The starting design was a 90-residue minibinder that lay against a TolB family protein from Alphaproteobacteria, with a strand and a helix forming its contact surface. All complexes described here were modelled, and every outcome is a prediction rather than a measurement.

Target sequence: MRSPDGARLAYTCVRDGAFGIATIPVEGGEERVLIAGGGHYDGPDYTPDGRHIWFNSDRGGRMTLWRMGPGGEDPEEMTGGESVDWFPHPSPDGRHVLYLAYPPGTEGHPFGREVSLRLMPAAGGAGETLASFWGGQGTINVPSWSPDARRFAFVRYARP

Starting binder sequence: GYTFYEFEMEVFTGGRKTAIKFRIEFDKDNNPSIKLLELEIPPEEKDEAFLKFIFNFLYNFLKNFLKEMTGEDYDELIDEFIDIVKEKSQ

Predicted structure:
């Protein structure tokens, strides 16, 4: 994901056999590993002010949403409950985070499960379920918000 | 050709549904094809910036999905499909 000033890309990396999150200048240059090890890391996305990066990780046991500073500072777990949470997308207006919730006990991010799209306050708090449907991998793996923060796109699957 | 997937890309707006429904089929050699099934874009959603956002989202979904399912890049197939969707959305 690009940083708000367009200067950097954030992505999932593998370093010494461990998953992590790194950034690199868009024009090329030195990779900077922000966080690594102790679990799986995915879905890095910047807040619109560039002051945080959201991601999902099971470093705390269950796959949940996390937030850290743009240099990897002070990672904080942002979701509770029992769902398996993936792919956080901060809204362009900075007010909310969109994410995908799988049923409890889901391993990985499979295709074809009963999932829900949830919207939570960017400052933290409980997520509101906006829609539930057959989906999963691919549903919001990519940038999902329209630039005006009024709309978002997602993919659902036809049930088998 | 032993498997197909049907997808619906939707936009959440609180208003009338914007949706693109499509099928991806794989033949016996694991070569994909993409077929448009339904297309609905309400007139109030047909501004140029929003359509660009929709088609970019669709392109990236297809690129990731086909790479995941085959290990290969199918950029030309995706471009051809996106062109069909663009043409029918007019």
């Amino acid at each position: 994901m690009r940083s708000p000033d367009g200067a950097r890309l954030a992505y999932t990396c593998v370093r010494d056999g461990a998953f992590g999150i790194a950034t690199i200048p868009v024009e090329g240059g030195e990779e900077r590993v922000l966080i690594a090890g102790g679990g799986h890391y995915d879905g890095p996305d910047y807040t619109p002010d560039g002051r945080h990066i959201w991601f999902n990780s099971d470093r705390g046991g269950r796959m949940t949403l996390w937030r850290m500073g743009p240099g990897g500072e002070d990672p904080e777990e942002m979701t509770g409950g029992e769902s398996v949470d993936w792919f956080p997308h901060p809204s362009p207006d900075g007010r909310h985070v969109l994410y995908l919730a799988y049923p409890p006990g889901t391993e990985g991010h499979p295709f074809g499960r009963e999932v829900s799209l949830r919207l939570m306050p960017a400052a933290g708090g409980a997520g509101e379920t906006l829609a539930s449907f057959w989906g999963g991998q691919g549903t919001i793996n990519v940038p999902s918000w329209s630039p005006d923060a009024r709309r978002f796109a997602f993919v659902r699957y036809a049930r088998p | 050709g032993y498997t197909f997937y049907e997808f619906e890309m939707e936009v959440f707006t609180g208003g009338r549904k914007t949706a693109i429904k499509f099928r991806i089929e794989f033949d016996k050699d694991n070569n994909p094809s993409i077929k448009l099934l339904e297309l609905e874009i309400p007139p109030e959603e047909k501004d140029e910036a929003f359509l660009k956002f929709i088609f970019n989202f669709l392109y990236n979904f297809l690129k990731n999905f086909l790479k995941e399912m085959t290990g290969e890049d199918y950029d030309e197939l995706i471009d051809e499909f996106i062109d069909i969707v663009k043409e029918k959305s007019q």

The binder's first strand paired with a target strand, its Glu6, Glu8, Glu10 and Phe12 forming backbone hydrogen bonds to Ala158, Arg156, Phe154 and Phe152, respectively. From the binder's first helix, Phe53 and Phe57 covered the target's Val142–Ser146 loop and the neighbouring strand, while Phe65, Glu68 and Met69 met target Phe111. Throughout, residues numbered above 100 belong to the target, and all substitutions are in the binder.

With Glu6Ala+Glu10Arg+Thr13Ser+Phe61Ala, the modelled interface was essentially unchanged. Strand position 10 traded its salt bridge with target Arg156 for a like-charge pairing, although binder Glu8 formed a bridge instead. On the helix, Ala61 barely reached target Val155, and binder Phe65 took up the contacts that Phe61 had made. Neighbours may thus have compensated for both losses.

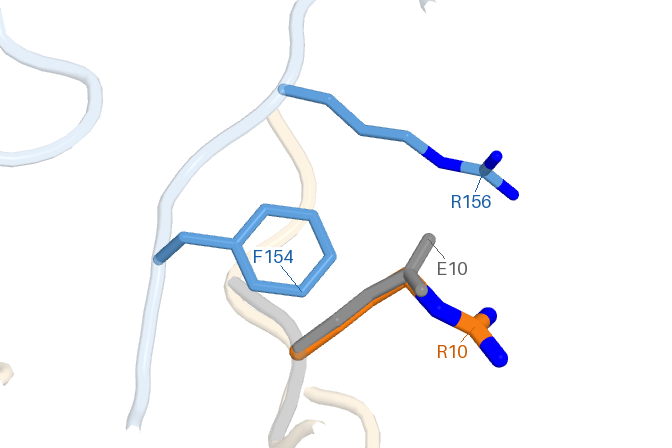
Glu10Arg beside target Phe154 and Arg156, with the old side chain in gray, the new one in orange and target residues in blue. Each close-up shows one of several predicted models, with close polar atoms joined by dashes; only those that persist from model to model count as bonds in the text.

Phe7Gln+Glu10Asn also left the modelled interface much as it was. Gln7 lay against target Val155 and Tyr157 as the phenylalanine had, suggesting that this strand position did not need a ring. Asn10 hydrogen-bonded to target Arg156, and the salt bridge again passed to Glu8.

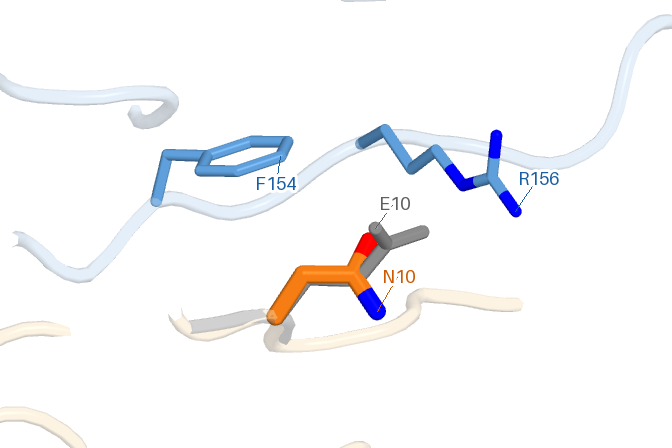
Glu10Asn with target Phe154 and Arg156.

The modelled interface deteriorated sharply with Met9Phe+Glu10Val+Phe53Tyr+Phe61Met. On the strand, Phe9 touched target Ala153 instead of Val155, and Val10 lost Arg156. On the helix, Tyr53 hydrogen-bonded to the backbone of target Pro143 and Ser144 but left Ser146 and Ala153, while Met61 lost Gly138. Binder Phe57 and Asn60 also shed contacts, so the helix may have been seated less well.

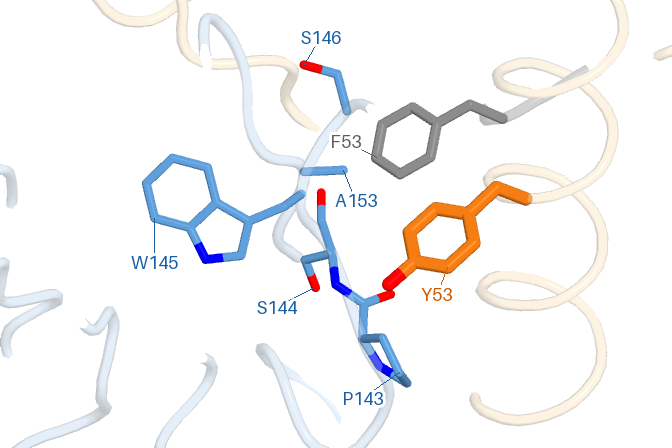
Phe53Tyr with target Pro143, Ser144, Trp145, Ser146 and Ala153.

Glu8His+Phe50Ala+Phe53Tyr+Glu68Tyr made the modelled interface deteriorate. His8 added a hydrogen bond to target Arg156, Tyr53 bonded to the backbone of Ser144 and Ala153, and Tyr68 stayed against Phe111. The clearest loss was at helix position 50, where alanine hardly reached target Arg151. Removing the ring that had covered this arginine may have outweighed the new bonds.

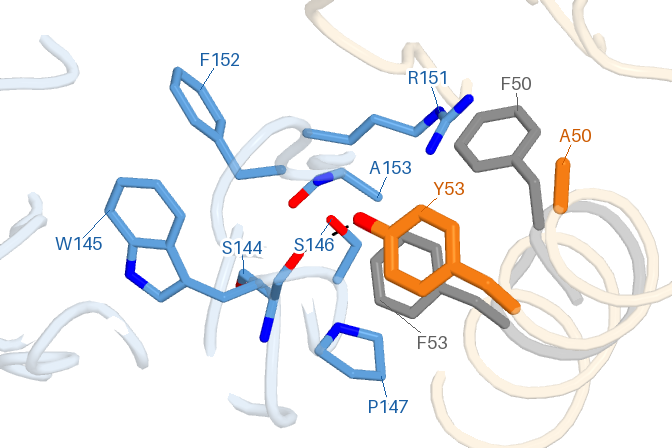
Phe53Tyr and Phe50Ala with target Ser144–Pro147 and Arg151–Ala153.

Thr13Asp+Asn64Phe improved the modelled interface and became the best design so far. Asn64, on the helix, had only grazed target Val142, whereas Phe64 lay across Gln137, Gly138 and Asn141. A glycine leaves its backbone exposed, which can suit a flat ring. Asp13, in the loop after the strand, kept the contact with target Arg151 and brought a complementary charge. Either substitution could have contributed, and both were carried forward.

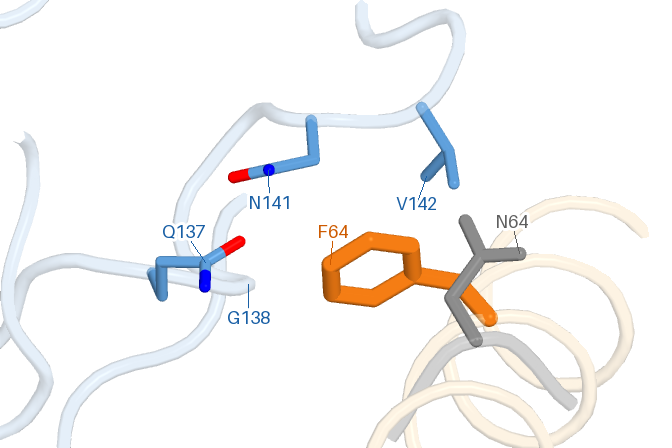
Asn64Phe with target Gln137, Gly138, Asn141 and Val142.

Against this new background, Phe7Gln+Glu8Gln made no appreciable difference to the modelled interface. Gln7 again preserved the contacts with target Val155 and Tyr157. Gln8 no longer rested on target Arg156 but kept its backbone hydrogen bond, which was probably the more important interaction.

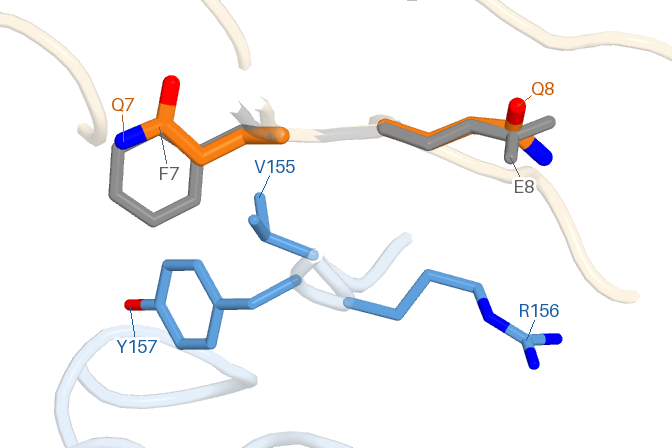
Phe7Gln and Glu8Gln with target Val155, Arg156 and Tyr157.

For Phe7Tyr+Phe12Tyr+Phe50Gln+Asn60Asp, the modelled interface deteriorated. Every substituted residue kept its target partners: Tyr7 with Val155 and Tyr157, Tyr12 with Leu130 and Phe152, Gln50 with Arg151, and Asp60 with Val142. Binder Asp13 even gained a salt bridge to Arg151. The contacts did not explain the result, although greater polarity beside hydrophobic groups could have carried a cost.

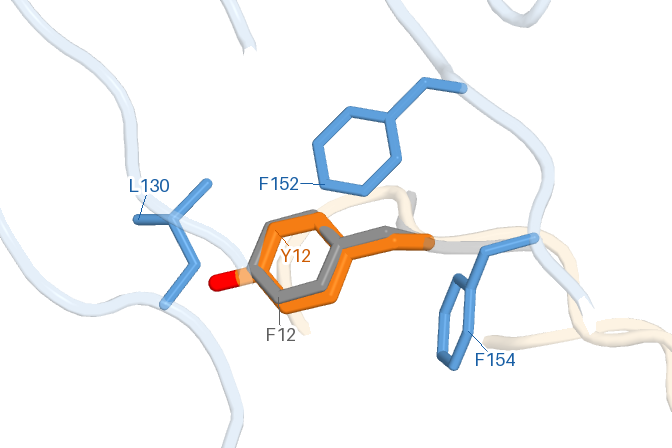
Phe12Tyr with target Leu130, Phe152 and Phe154.

A large deterioration of the modelled interface followed Phe12Ile+Phe57Thr+Phe61Met+Glu68Tyr. Ile12 gave up target Leu130 and touched Phe154 instead. Phe57 had spanned target Val142–Ser144 and Ala153–Val155, a patch that the small threonine scarcely reached. Met61 spread onto part of it, and Tyr68 settled against target Phe111 and Gln137, but these gains apparently could not replace a central aromatic ring.

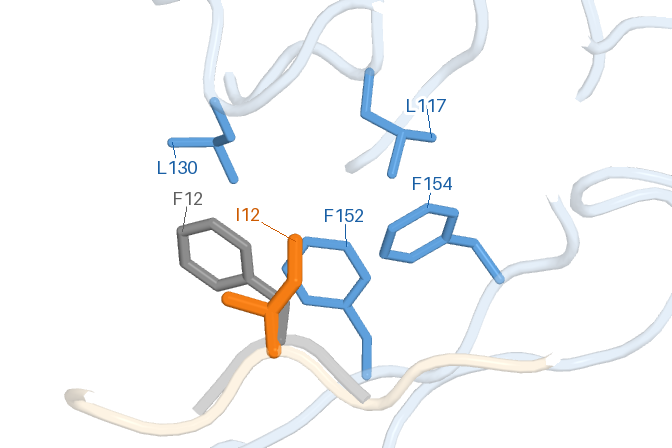
Phe12Ile with target Leu117, Leu130, Phe152 and Phe154.

Glu8Gln+Glu10Gln neither improved nor harmed the modelled interface noticeably. Both strand residues kept their backbone hydrogen bonds, and Gln10 remained against target Phe154. The salt bridge to Arg156 disappeared with no acid at either position to replace it, suggesting that this charge pair contributed little.

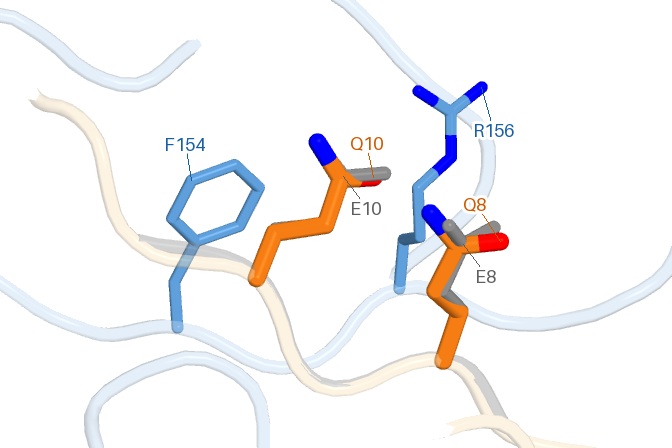
Glu10Gln and Glu8Gln with target Phe154 and Arg156.

With Phe7Asp+Glu10Tyr+Phe61Tyr+Phe64Gly, the modelled interface deteriorated. Asp7 and Tyr61 retained their predecessors' contacts, and Tyr10 replaced the salt bridge to target Arg156 with a hydrogen bond. Gly64, having no side chain, left target Gln137, Gly138 and Asn141 without the ring that had covered them. This was the most evident loss, though it was not tested alone.

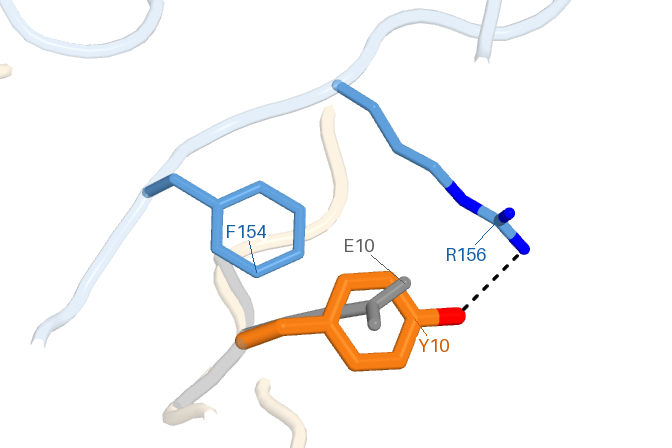
Glu10Tyr with target Phe154 and Arg156.

The mutant Phe7Asn+Asp13Glu+Phe53Ser+Phe64Val showed a severe deterioration of the modelled interface. Asn7 lost target Val155, while Glu13 stayed beside Arg151. Ser53 made no lasting contact where phenylalanine had bridged target Ser144–Ser146, Phe152 and Ala153, and Val64 only brushed Gln137. Shrinking both helix residues probably left too little surface against the target.

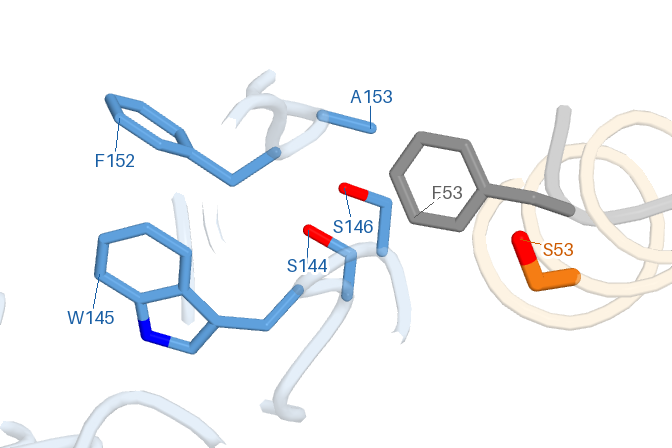
Phe53Ser with target Ser144, Trp145, Ser146, Phe152 and Ala153.

Glu10Trp+Phe53Arg+Asn60Trp+Phe65Gln likewise caused the modelled interface to deteriorate greatly. Trp10 lay against target Phe154 and Arg156, but Arg53 abandoned the phenylalanine's site and touched only Pro147. Trp60 made little contact with target Val142 despite its bulk, and Gln65 exchanged Phe111 for a hydrogen bond to Tyr157. Binder Phe64 also lost Gly138 and Asn141. Large side chains alone did not seem sufficient to keep the helix in place.

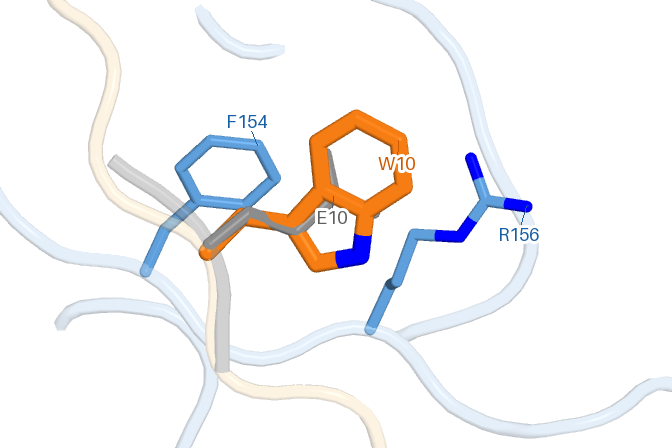
Glu10Trp with target Phe154 and Arg156.

The modelled interface improved with Glu6Asp+Phe7Gln+Glu10Gln+Phe61His, which became the best design so far. Asp6 and Gln7 preserved the existing strand contacts, and Gln10 rested against target Phe154 and Arg156 without a salt bridge. His61 kept the contacts with target Gly138 and Val155 and added a hydrogen bond to the Gly138 backbone. A ring that could both cover this loop and bond to it was a plausible source of the gain, but no mutant isolated it. All four substitutions were carried forward.

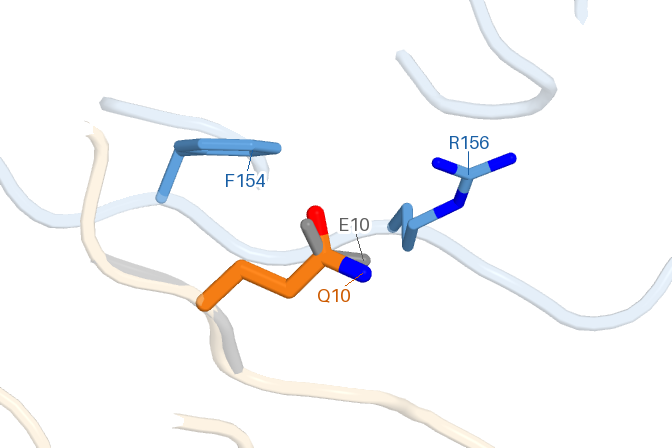
Glu10Gln with target Phe154 and Arg156.

Glu8Met+Phe53Tyr left the modelled interface about level with this design. Met8 added side-chain contact with target Arg156. Tyr53 stayed against target Ser144–Ser146 and hydrogen-bonded to the backbone of Ser144 and Ala153, but lost Phe152. Tyrosine therefore appeared tolerable here, suggesting that it had not by itself caused the earlier deteriorations.

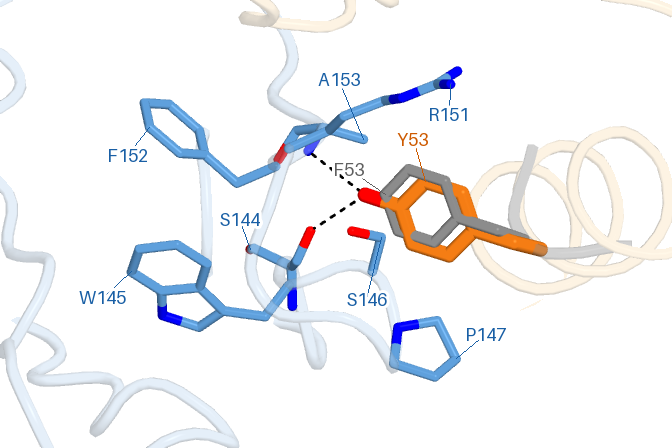
Phe53Tyr with target Ser144–Pro147 and Arg151–Ala153.

After Gln10Glu+Glu68Gly, the modelled interface was practically the same. Glu10 restored the salt bridge to target Arg156, and Gly68 gave up only marginal contacts with Phe111 and Gln137. Neither interaction seemed to matter much, and the substitutions were not retained.

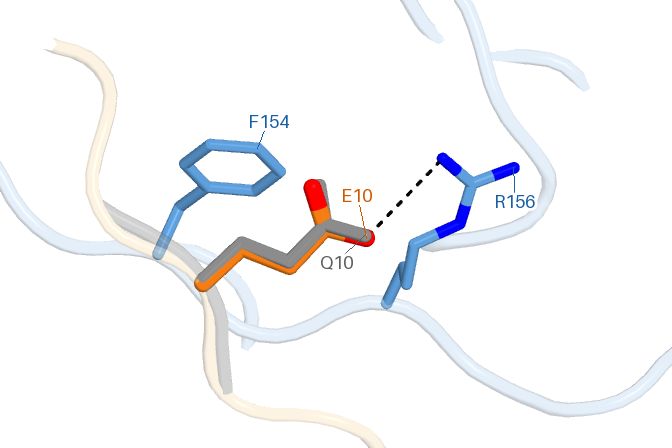
Gln10Glu with target Phe154 and Arg156.

The best design overall was Glu6Asp+Phe7Gln+Glu10Gln+Thr13Asp+Phe61His+Asn64Phe. Its modelled interface was confidently predicted and greatly improved over the start, and it included a salt bridge from binder Asp13 to target Arg151.

Final binder sequence: GYTFYDQEMQVFDGGRKTAIKFRIEFDKDNNPSIKLLELEIPPEEKDEAFLKFIFNFLYNHLKFFLKEMTGEDYDELIDEFIDIVKEKSQ

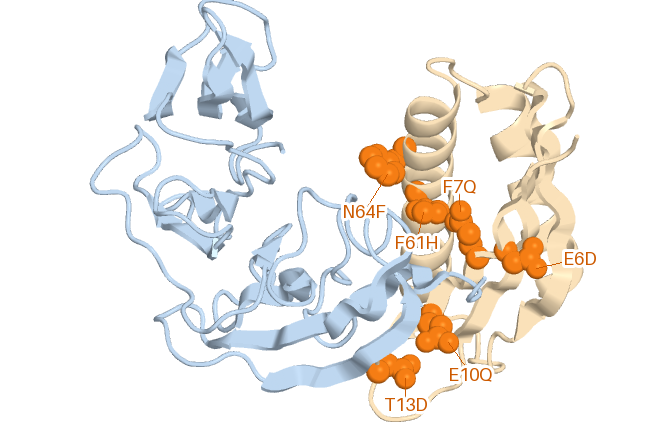
The final complex, with the target in pale blue, the binder in pale orange and side chains that differ from the start as orange spheres.

Taken together, the predictions favored a binder that paired its strand with target Phe152–Ala158 through backbone hydrogen bonds at positions 6, 8, 10 and 12. The side chains at 6, 7, 8 and 10 could vary, and a salt bridge to target Arg156 was dispensable. Phe12 against target Leu130 and Phe152 appeared worth keeping, and aspartate at 13 suited Arg151.

On the helix, the predictions favored aromatic side chains: phenylalanine at 50 against target Arg151, phenylalanine or tyrosine at 53 against Ser144–Ser146, phenylalanine at 57 between Val142 and Val155, and phenylalanine at 64 over Gln137, Gly138 and Asn141. Histidine at 61 offered a hydrogen bond to the Gly138 backbone, while Phe65 and Met69 provided hydrophobic cover for Phe111. The substitutions to avoid were those placing small or non-aromatic polar residues at 50, 53, 57 or 64, and possibly methionine at 61. Each occurred only in mutants whose modelled interface deteriorated, though always alongside other changes, so their individual costs remained an inference.